# Editing a nanobody against a winged helix-turn-helix regulator

An aspartate on one of this target's helices offers its charged side chain to a cluster of hydroxyl groups on a nanobody loop. The target is a winged helix-turn-helix transcriptional regulator from Nitrososphaera, possibly just one domain of it. Every structure and binding outcome here comes from a prediction model, not from measurement.

Target sequence: MKRDRRNFYPSLRVISKILRILLENPTITRTDLCQKAGLNYSRFLNHLDWLGQKGIIELKLDSCRVVVTLTKNGREFTMMLNQNNIR

Starting nanobody: QVQLQESGGGLVEAGGSLRLSCLGSGLAIALYSTGWFRQAPGKEREFVASISFTGGTTNYADSVKGRFTISRDNAKNTVYLQMSSLKPEDTAVYYCAGRSGINYKVWGQGTQVTVSS

In silico complex, binder last:
């Protein structure tokens, strides 16, 4: 059973990895995203909730499945991270 | 396309309990972080509780902490607000709302909760 919200502090490395996968996979399920990110499920959900709370991602219905997608603000945030890093 | 419908409101004595339900159309609840809000006559609508779309994160207004519990059952396409130790101050119309991104975009019609003393 999941608990009430804790003081969760995301890992920038994990956030960046999730966002790169979302750029490459515009329509991806939560399960596939978690698998591609190589995260345990609990850590993945905490980061996904954080991204949703910040308005960086949202969930949409695509062909009768629920997918994770970047918002407009999320795309801008991702591009800023890529340019400033930084890679 | 997305519709939310509240139920479970009613009249209850102080100290009592009620469970509100927010039913989504189709797969609607699975798409949203869901919030409960309430509005008493002559007052502004206020936040009560929220639950993330994964169910892993919940938030509560200070006035309801320890008394209210929000939960979700995506198989039933429903979010619940379990209210206990009710006070007359909890009397209001309760609304559920779906958040996508940073805004609550979808709202139910509301259900009346009246707590008598």
């Amino acid at each position: 059973m999941k608990r009430d919200r804790r003081n969760f502090y995301p890992s920038l490395r994990v956030i960046s990895k999730i966002l790169r996968i979302l750029l490459e996979n515009p329509t991806i399920t939560r399960t596939d995203l978690c698998q591609k990110a190589g995260l345990n499920y609990s850590r993945f959900l905490n980061h996904l909730d954080w991204l949703g709370q910040k308005g960086i991602i949202e969930l949409k219905l695509d062909s009768c499945r629920v997918v994770v997608t970047l918002t407009k603000n999320g795309r801008e945030f991702t591009m800023m991270l890529n340019q400033n890093n930084i890679r | 396309q997305v519709q939310l419908q509240e139920s479970g409101g009613g009249l209850v004595e102080a100290g009592g309990s009620l469970r509100l339900s927010c039913l989504g159309s189709g797969l609607a609840i699975a798409l949203y972080s869901t919030g409960w809000f309430r509005q008493a006559p002559g007052k502004e609508r206020e936040f009560v509780a929220s639950i993330s779309f994964t169910g892993g994160t919940t938030n509560y207004a200070d006035s309801v902490k320890g008394r209210f519990t929000i939960s979700r059952d995506n198989a039933k396409n429903t979010v619940y607000l379990q209210m206990s130790s009710l006070k007359p101050e909890d009397t209001a119309v309760y609304y559920c709302a779906g958040r996508s991104g940073i805004n609550y975009k979808v709202w139910g019609q509301g259900t009346q909760v009246t707590v008598s003393s």

Numbering runs sequentially along each chain, without an antibody scheme. That aspartate is Asp49, and it initially hydrogen-bonds to the binder's Ser52, Thr54 and Thr57 in CDR2. Nearby, the binder's Phe53 lies against the target's Leu48, Gly52 and Leu59, while Leu31 in CDR1 rests on the target's strands. From CDR3, Arg99 and Ser100 reach the target's Gln53 and Glu58, respectively.

Each candidate edits the current lead, at first the starting nanobody, and is compared with it.

## 1. T57I

In which direction, if any, does T57I move binding?

Prediction: Upward; modelled binding improves, and this becomes the current lead.

In CDR2, Thr57 hydrogen-bonds to the target's Asp49 and touches Arg5. Isoleucine gives up both to lie against Asp49 and Gln53. The binder's Ser33 and Ser52 also engage Gln53, and its Thr54 backbone bonds to Asp49. A closer fit along the helix plausibly repays the lost hydroxyl.

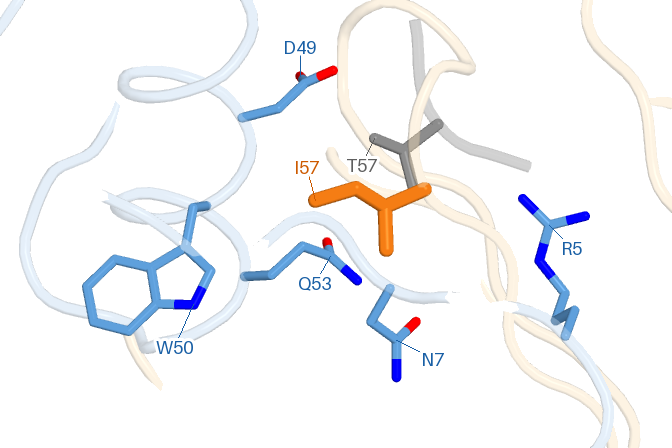
T57I beside the target's Arg5, Asp49 and Gln53, with the old side chain gray, the new one orange and target residues blue. Dashes in these pictures mark polar contacts in a single prediction; only those that persist from model to model count as bonds in the text.

## 2. S33N+G55D

Would ordering S33N+G55D give you a better binder?

Prediction: No, a far worse one is expected.

In the current lead, CDR1's Ser33 bonds to the target's Gln53, and CDR2's Gly55 grazes Asp49. The candidate cannot be placed reliably. A new carboxylate might repel Asp49, or the loop might need glycine's flexibility, but Asn33 could also be responsible.

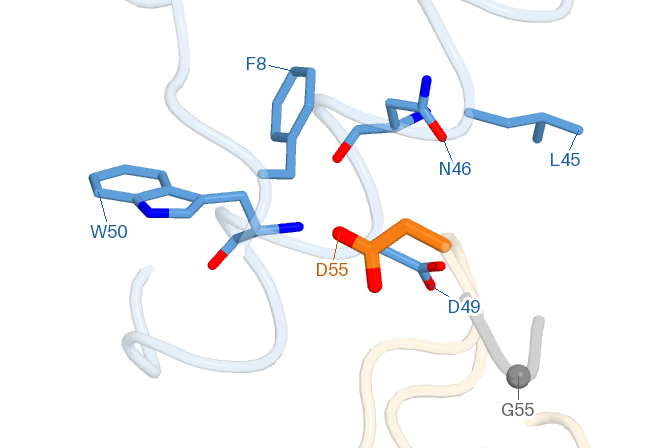
G55D near the target's Asn46 and Asp49, with the candidate overlaid on the earlier design's pose.

## 3. L31I

True or false: with L31I, the binder falls behind the current lead.

Prediction: False; it should bind about as well, and the current lead stays.

Like leucine, isoleucine in this CDR1 position covers the target's Leu59, Lys60, Leu61 and Val66. The binder's Leu27 now reaches Leu61 too. This largely nonpolar patch seems to accept either isomer.

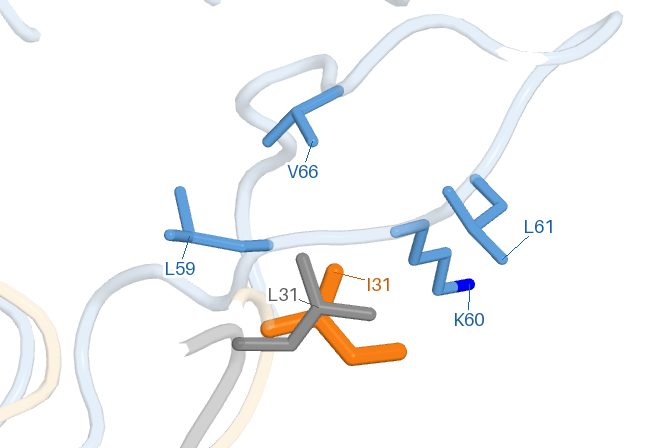
L31I with the target's Leu59, Lys60, Leu61 and Val66.

## 4. S100I

What does S100I do to the strength of the complex?

Prediction: Nothing notable in the model, so the edit is set aside.

In CDR3, Ser100 bonds to the target's Glu58, whereas isoleucine finds no lasting partner. The pose shifts, and the target's Gln53 gains contact with the binder's Arg99 while losing the binder's Ile57. The serine bond appears dispensable, perhaps because the rearrangement compensates.

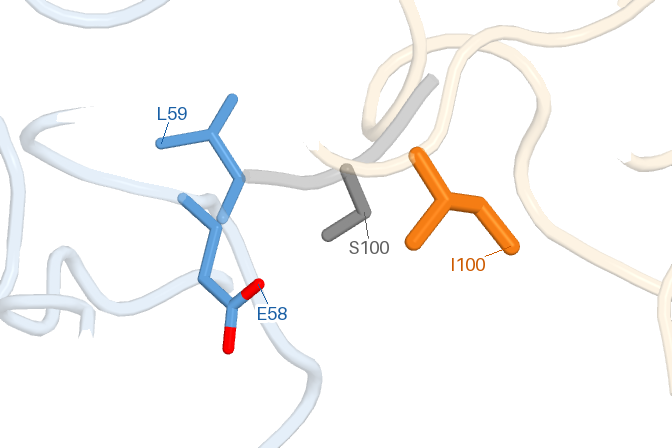
S100I near the target's Glu58 and Leu59.

## 5. L31W+S33M

Which way, if either, does binding go with L31W+S33M?

Prediction: Downward; computed binding deteriorates.

Of the target strand residues that the binder's Leu31 covers, tryptophan keeps only Leu59. Met33 trades serine's hydrogen bond to the target's Gln53 for packing against Gly52 and Gln53. An ill-fitting ring or the missing bond could explain the decline.

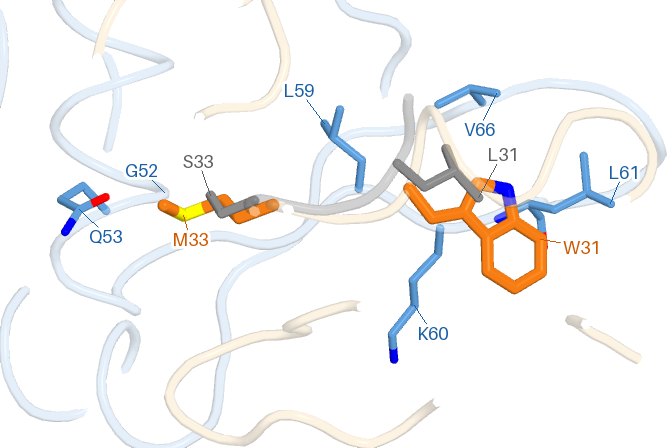
L31W+S33M with the target's Gly52, Gln53, Leu59 and Val66.

## 6. L31W+G56R

Is L31W+G56R worth ordering over the current lead?

Prediction: No, it is expected to bind less well.

Trp31 touches the target's Leu59 and Val66 but misses Lys60 and Leu61. In CDR2, Gly56 only skims the target's Arg5 and Asp49, while arginine bonds to Ser42 and lies along Leu45. The binder's Phe53 loses the target's Gly52. Tryptophan, common to this candidate and the previous one, is the likelier culprit, though it is not tested alone.

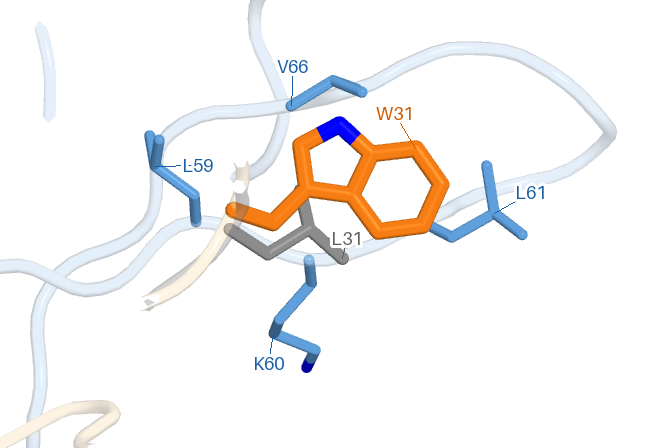
L31W with the target's Leu59, Lys60, Leu61 and Val66.

## 7. R99S+G101N

True or false: R99S+G101N leaves the binder weaker.

Prediction: True; modelled binding is far weaker.

In CDR3, serine loses Arg99's bond to the backbone of the target's Gln53, and the binder's Ser33 also releases Gln53. Gly101 sits lightly against the target's Gly52, Gly55, Ile57, Glu58 and Thr71; asparagine there bonds to Glu58. The cost may lie in the lost bonds, in filling a tight space, or both.

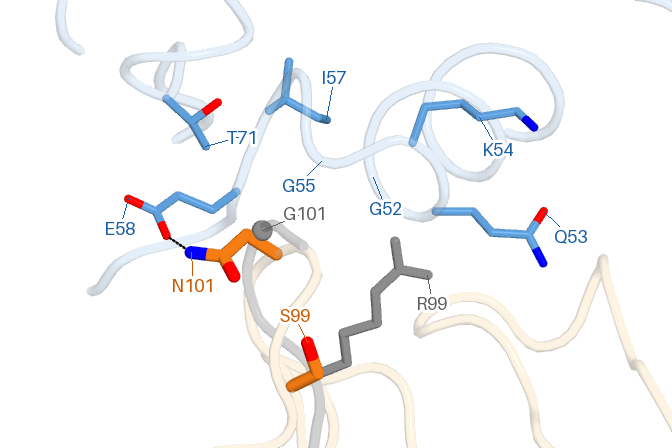
R99S+G101N with the target's Gln53, Gly55, Glu58 and Thr71.

## 8. T58L+I102S

How does T58L+I102S affect the strength of the complex?

Prediction: No notable change is computed, and neither edit is kept.

CDR2's Thr58 only brushes the target's Arg5, and leucine has no stable contact. CDR3's Ile102 skims the target's Lys54, Gly55 and Asn73; serine stays near the latter two. The binder's Leu27 picks up the target's Leu61. Neither original side chain seems to contribute much.

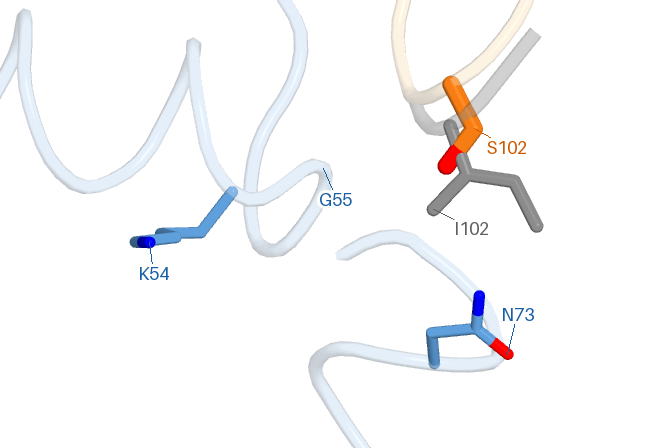
I102S near the target's Lys54, Gly55 and Asn73.

## 9. F53V

Does F53V shift binding up, down or not at all?

Prediction: Sharply down, according to the model.

The ring of CDR2's Phe53 rests on the target's Gly52 and Leu59. With valine, no dependable pose emerges. A glycine in a helix leaves a flat opening that a ring can cover, and valine is probably too short to do so. Here a single edit accounts for the loss.

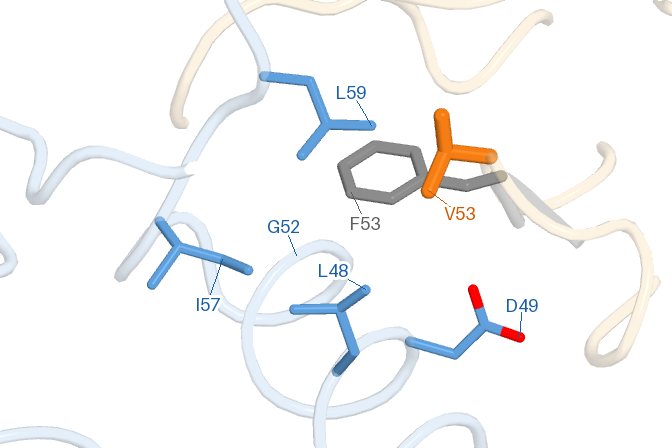
F53V with the target's Leu48, Gly52 and Leu59.

## 10. S50W+I102Y

Would you get a better binder by ordering S50W+I102Y?

Prediction: Yes, a better one is expected, and it becomes the current lead.

CDR2's Ser50 has no regular partner, but tryptophan reaches the target's Gln53, which loses its contacts with the binder's Ser33 and Ser52. Where Ile102 made only glancing contact, tyrosine settles against the target's Lys54, Gly55 and Asn73 and bonds to the Lys54 backbone. Both rings plausibly cover underused surface, though their shares cannot be separated.

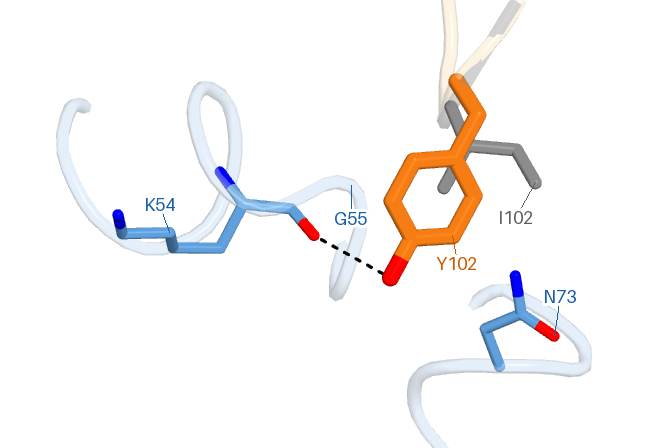
I102Y with the target's Lys54, Gly55 and Asn73.

## 11. L31I+T54S

True or false: L31I+T54S binds less well than the current lead.

Prediction: False; computed binding is about equal, so the current lead stays.

Ile31 adds the target's Leu61 to leucine's strand contacts, and the binder's Leu27 joins it there. In CDR2, Ser54 keeps threonine's side-chain and backbone bonds to the target's Asp49, while its packing moves from Asp49 to Leu45. Both edits largely preserve the chemistry, which fits the result.

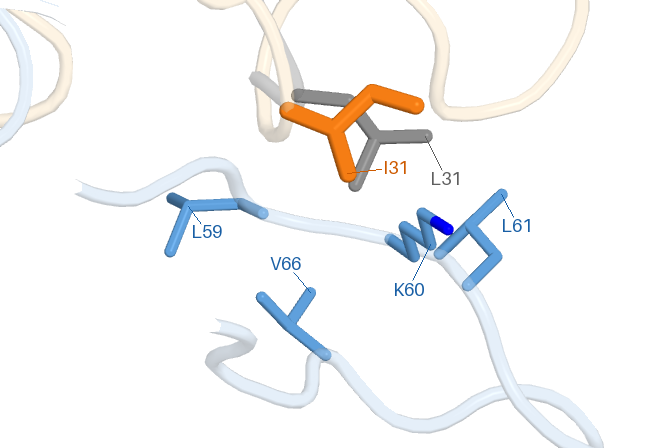
L31I beside the target's Leu59, Lys60, Leu61 and Val66.

## 12. T54S

What does T54S alone do to the complex?

Prediction: Nothing notable to its modelled strength; the current lead stands.

Removing threonine's methyl group costs some packing against the target's Asp49, but the hydrogen bonds survive. The hydroxyl and backbone seem to do the work here.

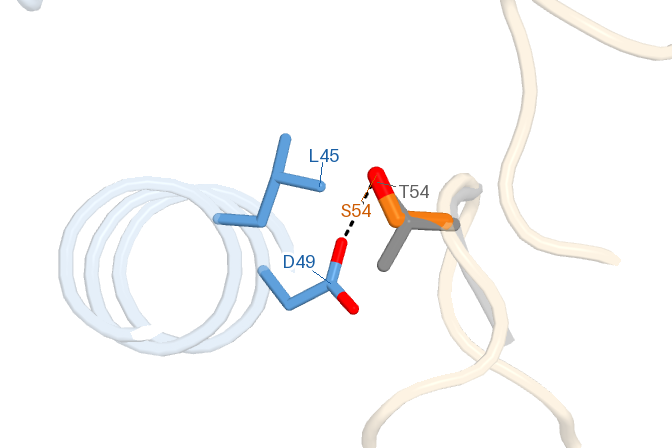
T54S with the target's Leu45 and Asp49.

## 13. T54S+G56R+T58V

What direction, if any, does binding take with T54S+G56R+T58V?

Prediction: Upward; the model favors this candidate, now the current lead.

Ser54 and Arg56 preserve their predecessors' bonds to the target's Asp49, and the binder's Gly55 backbone joins in. Arginine also stretches along the target's Leu45, Asn46 and Asp49, bonding to Asn46. The binder's position 58 stays clear of the target. Since T54S alone is neutral, arginine's reach is the likeliest cause, although Val58 may help indirectly.

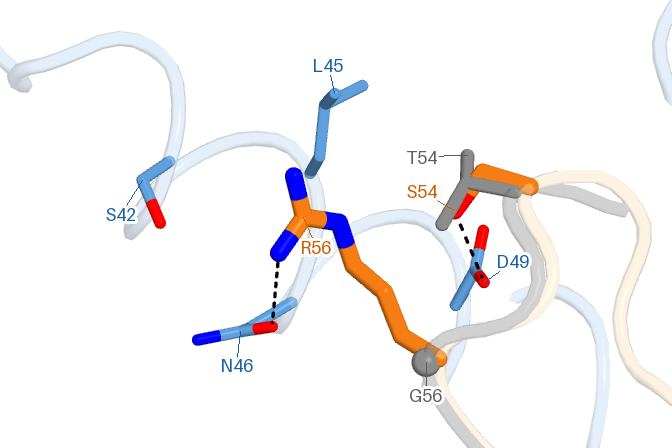
T54S+G56R with the target's Ser42, Leu45, Asn46 and Asp49.

## 14. S52H+G101H

Would an order for S52H+G101H deliver a better binder?

Prediction: No, the model expects a much worse one.

The binder's Ser52 nestles against the target's Asp49 and bonds to it, while Gly101 lies close to the target's Gly52, Ile57 and Glu58. With histidines at both positions, the binder has no trustworthy placement. Either ring could crowd a space suited to a small residue.

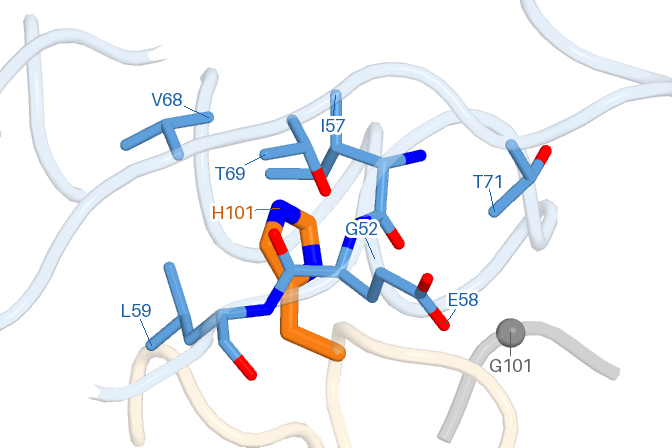
G101H near the target's Gly52, Ile57 and Glu58, with the candidate overlaid on the earlier design's pose.

## 15. L31I+T34V

True or false: L31I+T34V costs the binder some of its grip.

Prediction: False; it is modelled to bind better and becomes the current lead.

Ile31 covers the same target strand residues as leucine, and CDR1's position 34 has no persistent target contact before or after. The contacts do not explain the gain. L31I is neutral in earlier designs, so valine may help by supporting the loop from within, but that is conjecture.

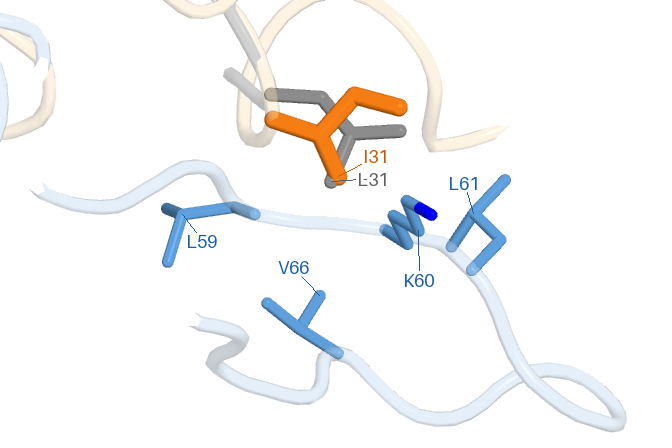
L31I against the target's Leu59, Lys60, Leu61 and Val66.

## 16. W50L+R56P+V58N

What happens to the strength of the complex with W50L+R56P+V58N?

Prediction: It weakens greatly in the model.

Leu50 still touches the target's Gln53, and the binder's previously uninvolved position 58 now grazes Arg5. Pro56 merely rests against the target's Asp49, losing arginine's contacts with Ser42, Leu45 and Asn46. Lacking an amide hydrogen, it also forfeits the backbone bond to Asp49. The binder's Ile57 swaps the target's Gln53 for Phe8, while the binder's Ser52 gains Gln53. Proline is the main suspect, though not isolated.

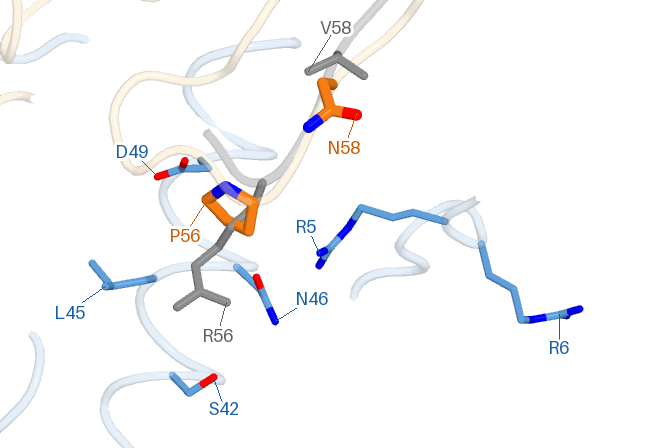
R56P+V58N with the target's Arg5, Ser42, Leu45, Asn46 and Asp49.

## 17. S100Y+G101Q

Where does S100Y+G101Q take binding: up, down or nowhere?

Prediction: Steeply down, as computed.

Tyr100 lies against the target's Glu58 instead of bonding to it as serine does. Gln101 replaces glycine's light contacts with a bond to Glu58, and the binder's Arg56 adds packing against the target's Asp49. Every candidate replacing Gly101 fares far worse, suggesting that there is little room there, although each carries another edit.

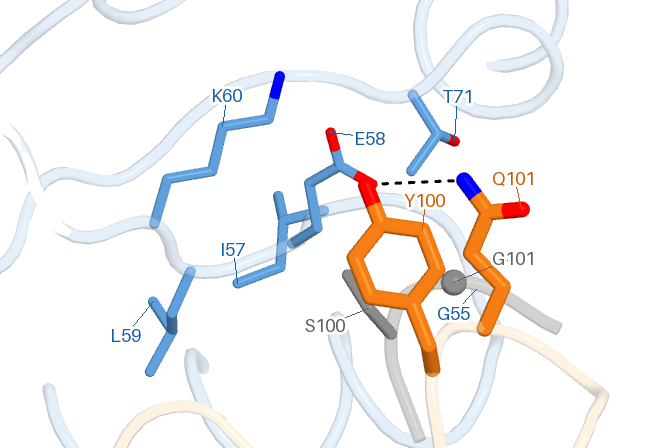
S100Y+G101Q with the target's Gly55, Ile57, Glu58 and Thr71.

## 18. S52D+N59R

Should you order S52D+N59R for tighter binding?

Prediction: No, far poorer binding is expected.

In CDR2, Ser52 bonds to the target's Asp49, and Asn59 just brushes Gln53. The candidate yields no credible pose. Aspartate would replace a hydrogen-bond donor with a negative charge facing another, a plausible cause, though Arg59 may contribute.

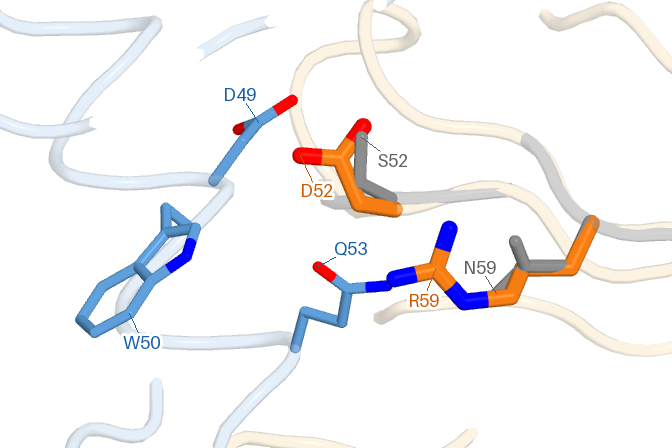
S52D+N59R near the target's Asp49, Trp50 and Gln53, with the candidate overlaid on the earlier design's pose.

## What this target wants

The best design is candidate 15, carrying L31I+T34V+S50W+T54S+G56R+T57I+T58V+I102Y. It is predicted to bind far better than the starting nanobody, with a confidently modelled interface.

Final nanobody: QVQLQESGGGLVEAGGSLRLSCLGSGLAIAIYSVGWFRQAPGKEREFVAWISFSGRIVNYADSVKGRFTISRDNAKNTVYLQMSSLKPEDTAVYYCAGRSGYNYKVWGQGTQVTVSS

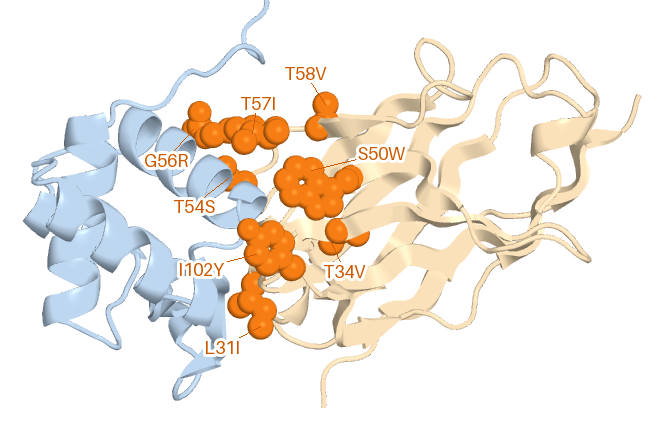
The final complex, with the target pale blue, the binder pale orange and side chains that differ from the start as orange spheres.

The predictions favor surrounding the target's Asp49 with hydrogen-bond donors: serine at binder position 52, serine or threonine at 54, and the backbone of 54 through 56. Along that helix they favor the binder's Ile57 and, with less certain individual credit, Arg56 reaching the target's Ser42 and Asn46.

They also favor keeping the binder's Phe53 over the target's Gly52 and Leu59, and leucine or isoleucine at binder position 31 on the strands. The binder's Trp50 and Tyr102, supported as a pair, cover the target's Gln53 and Lys54 region. The binder's Arg99 and Gly101 look worth preserving, and Val34 accompanies an unexplained gain, while Ser100 appears replaceable by isoleucine.

The clearest thing to avoid is shrinking the binder's Phe53 to valine. Combined edits also argue against acidic side chains facing the target's Asp49 and, on the binder, against bulk at 52 or 101, tryptophan at 31 and proline at 56.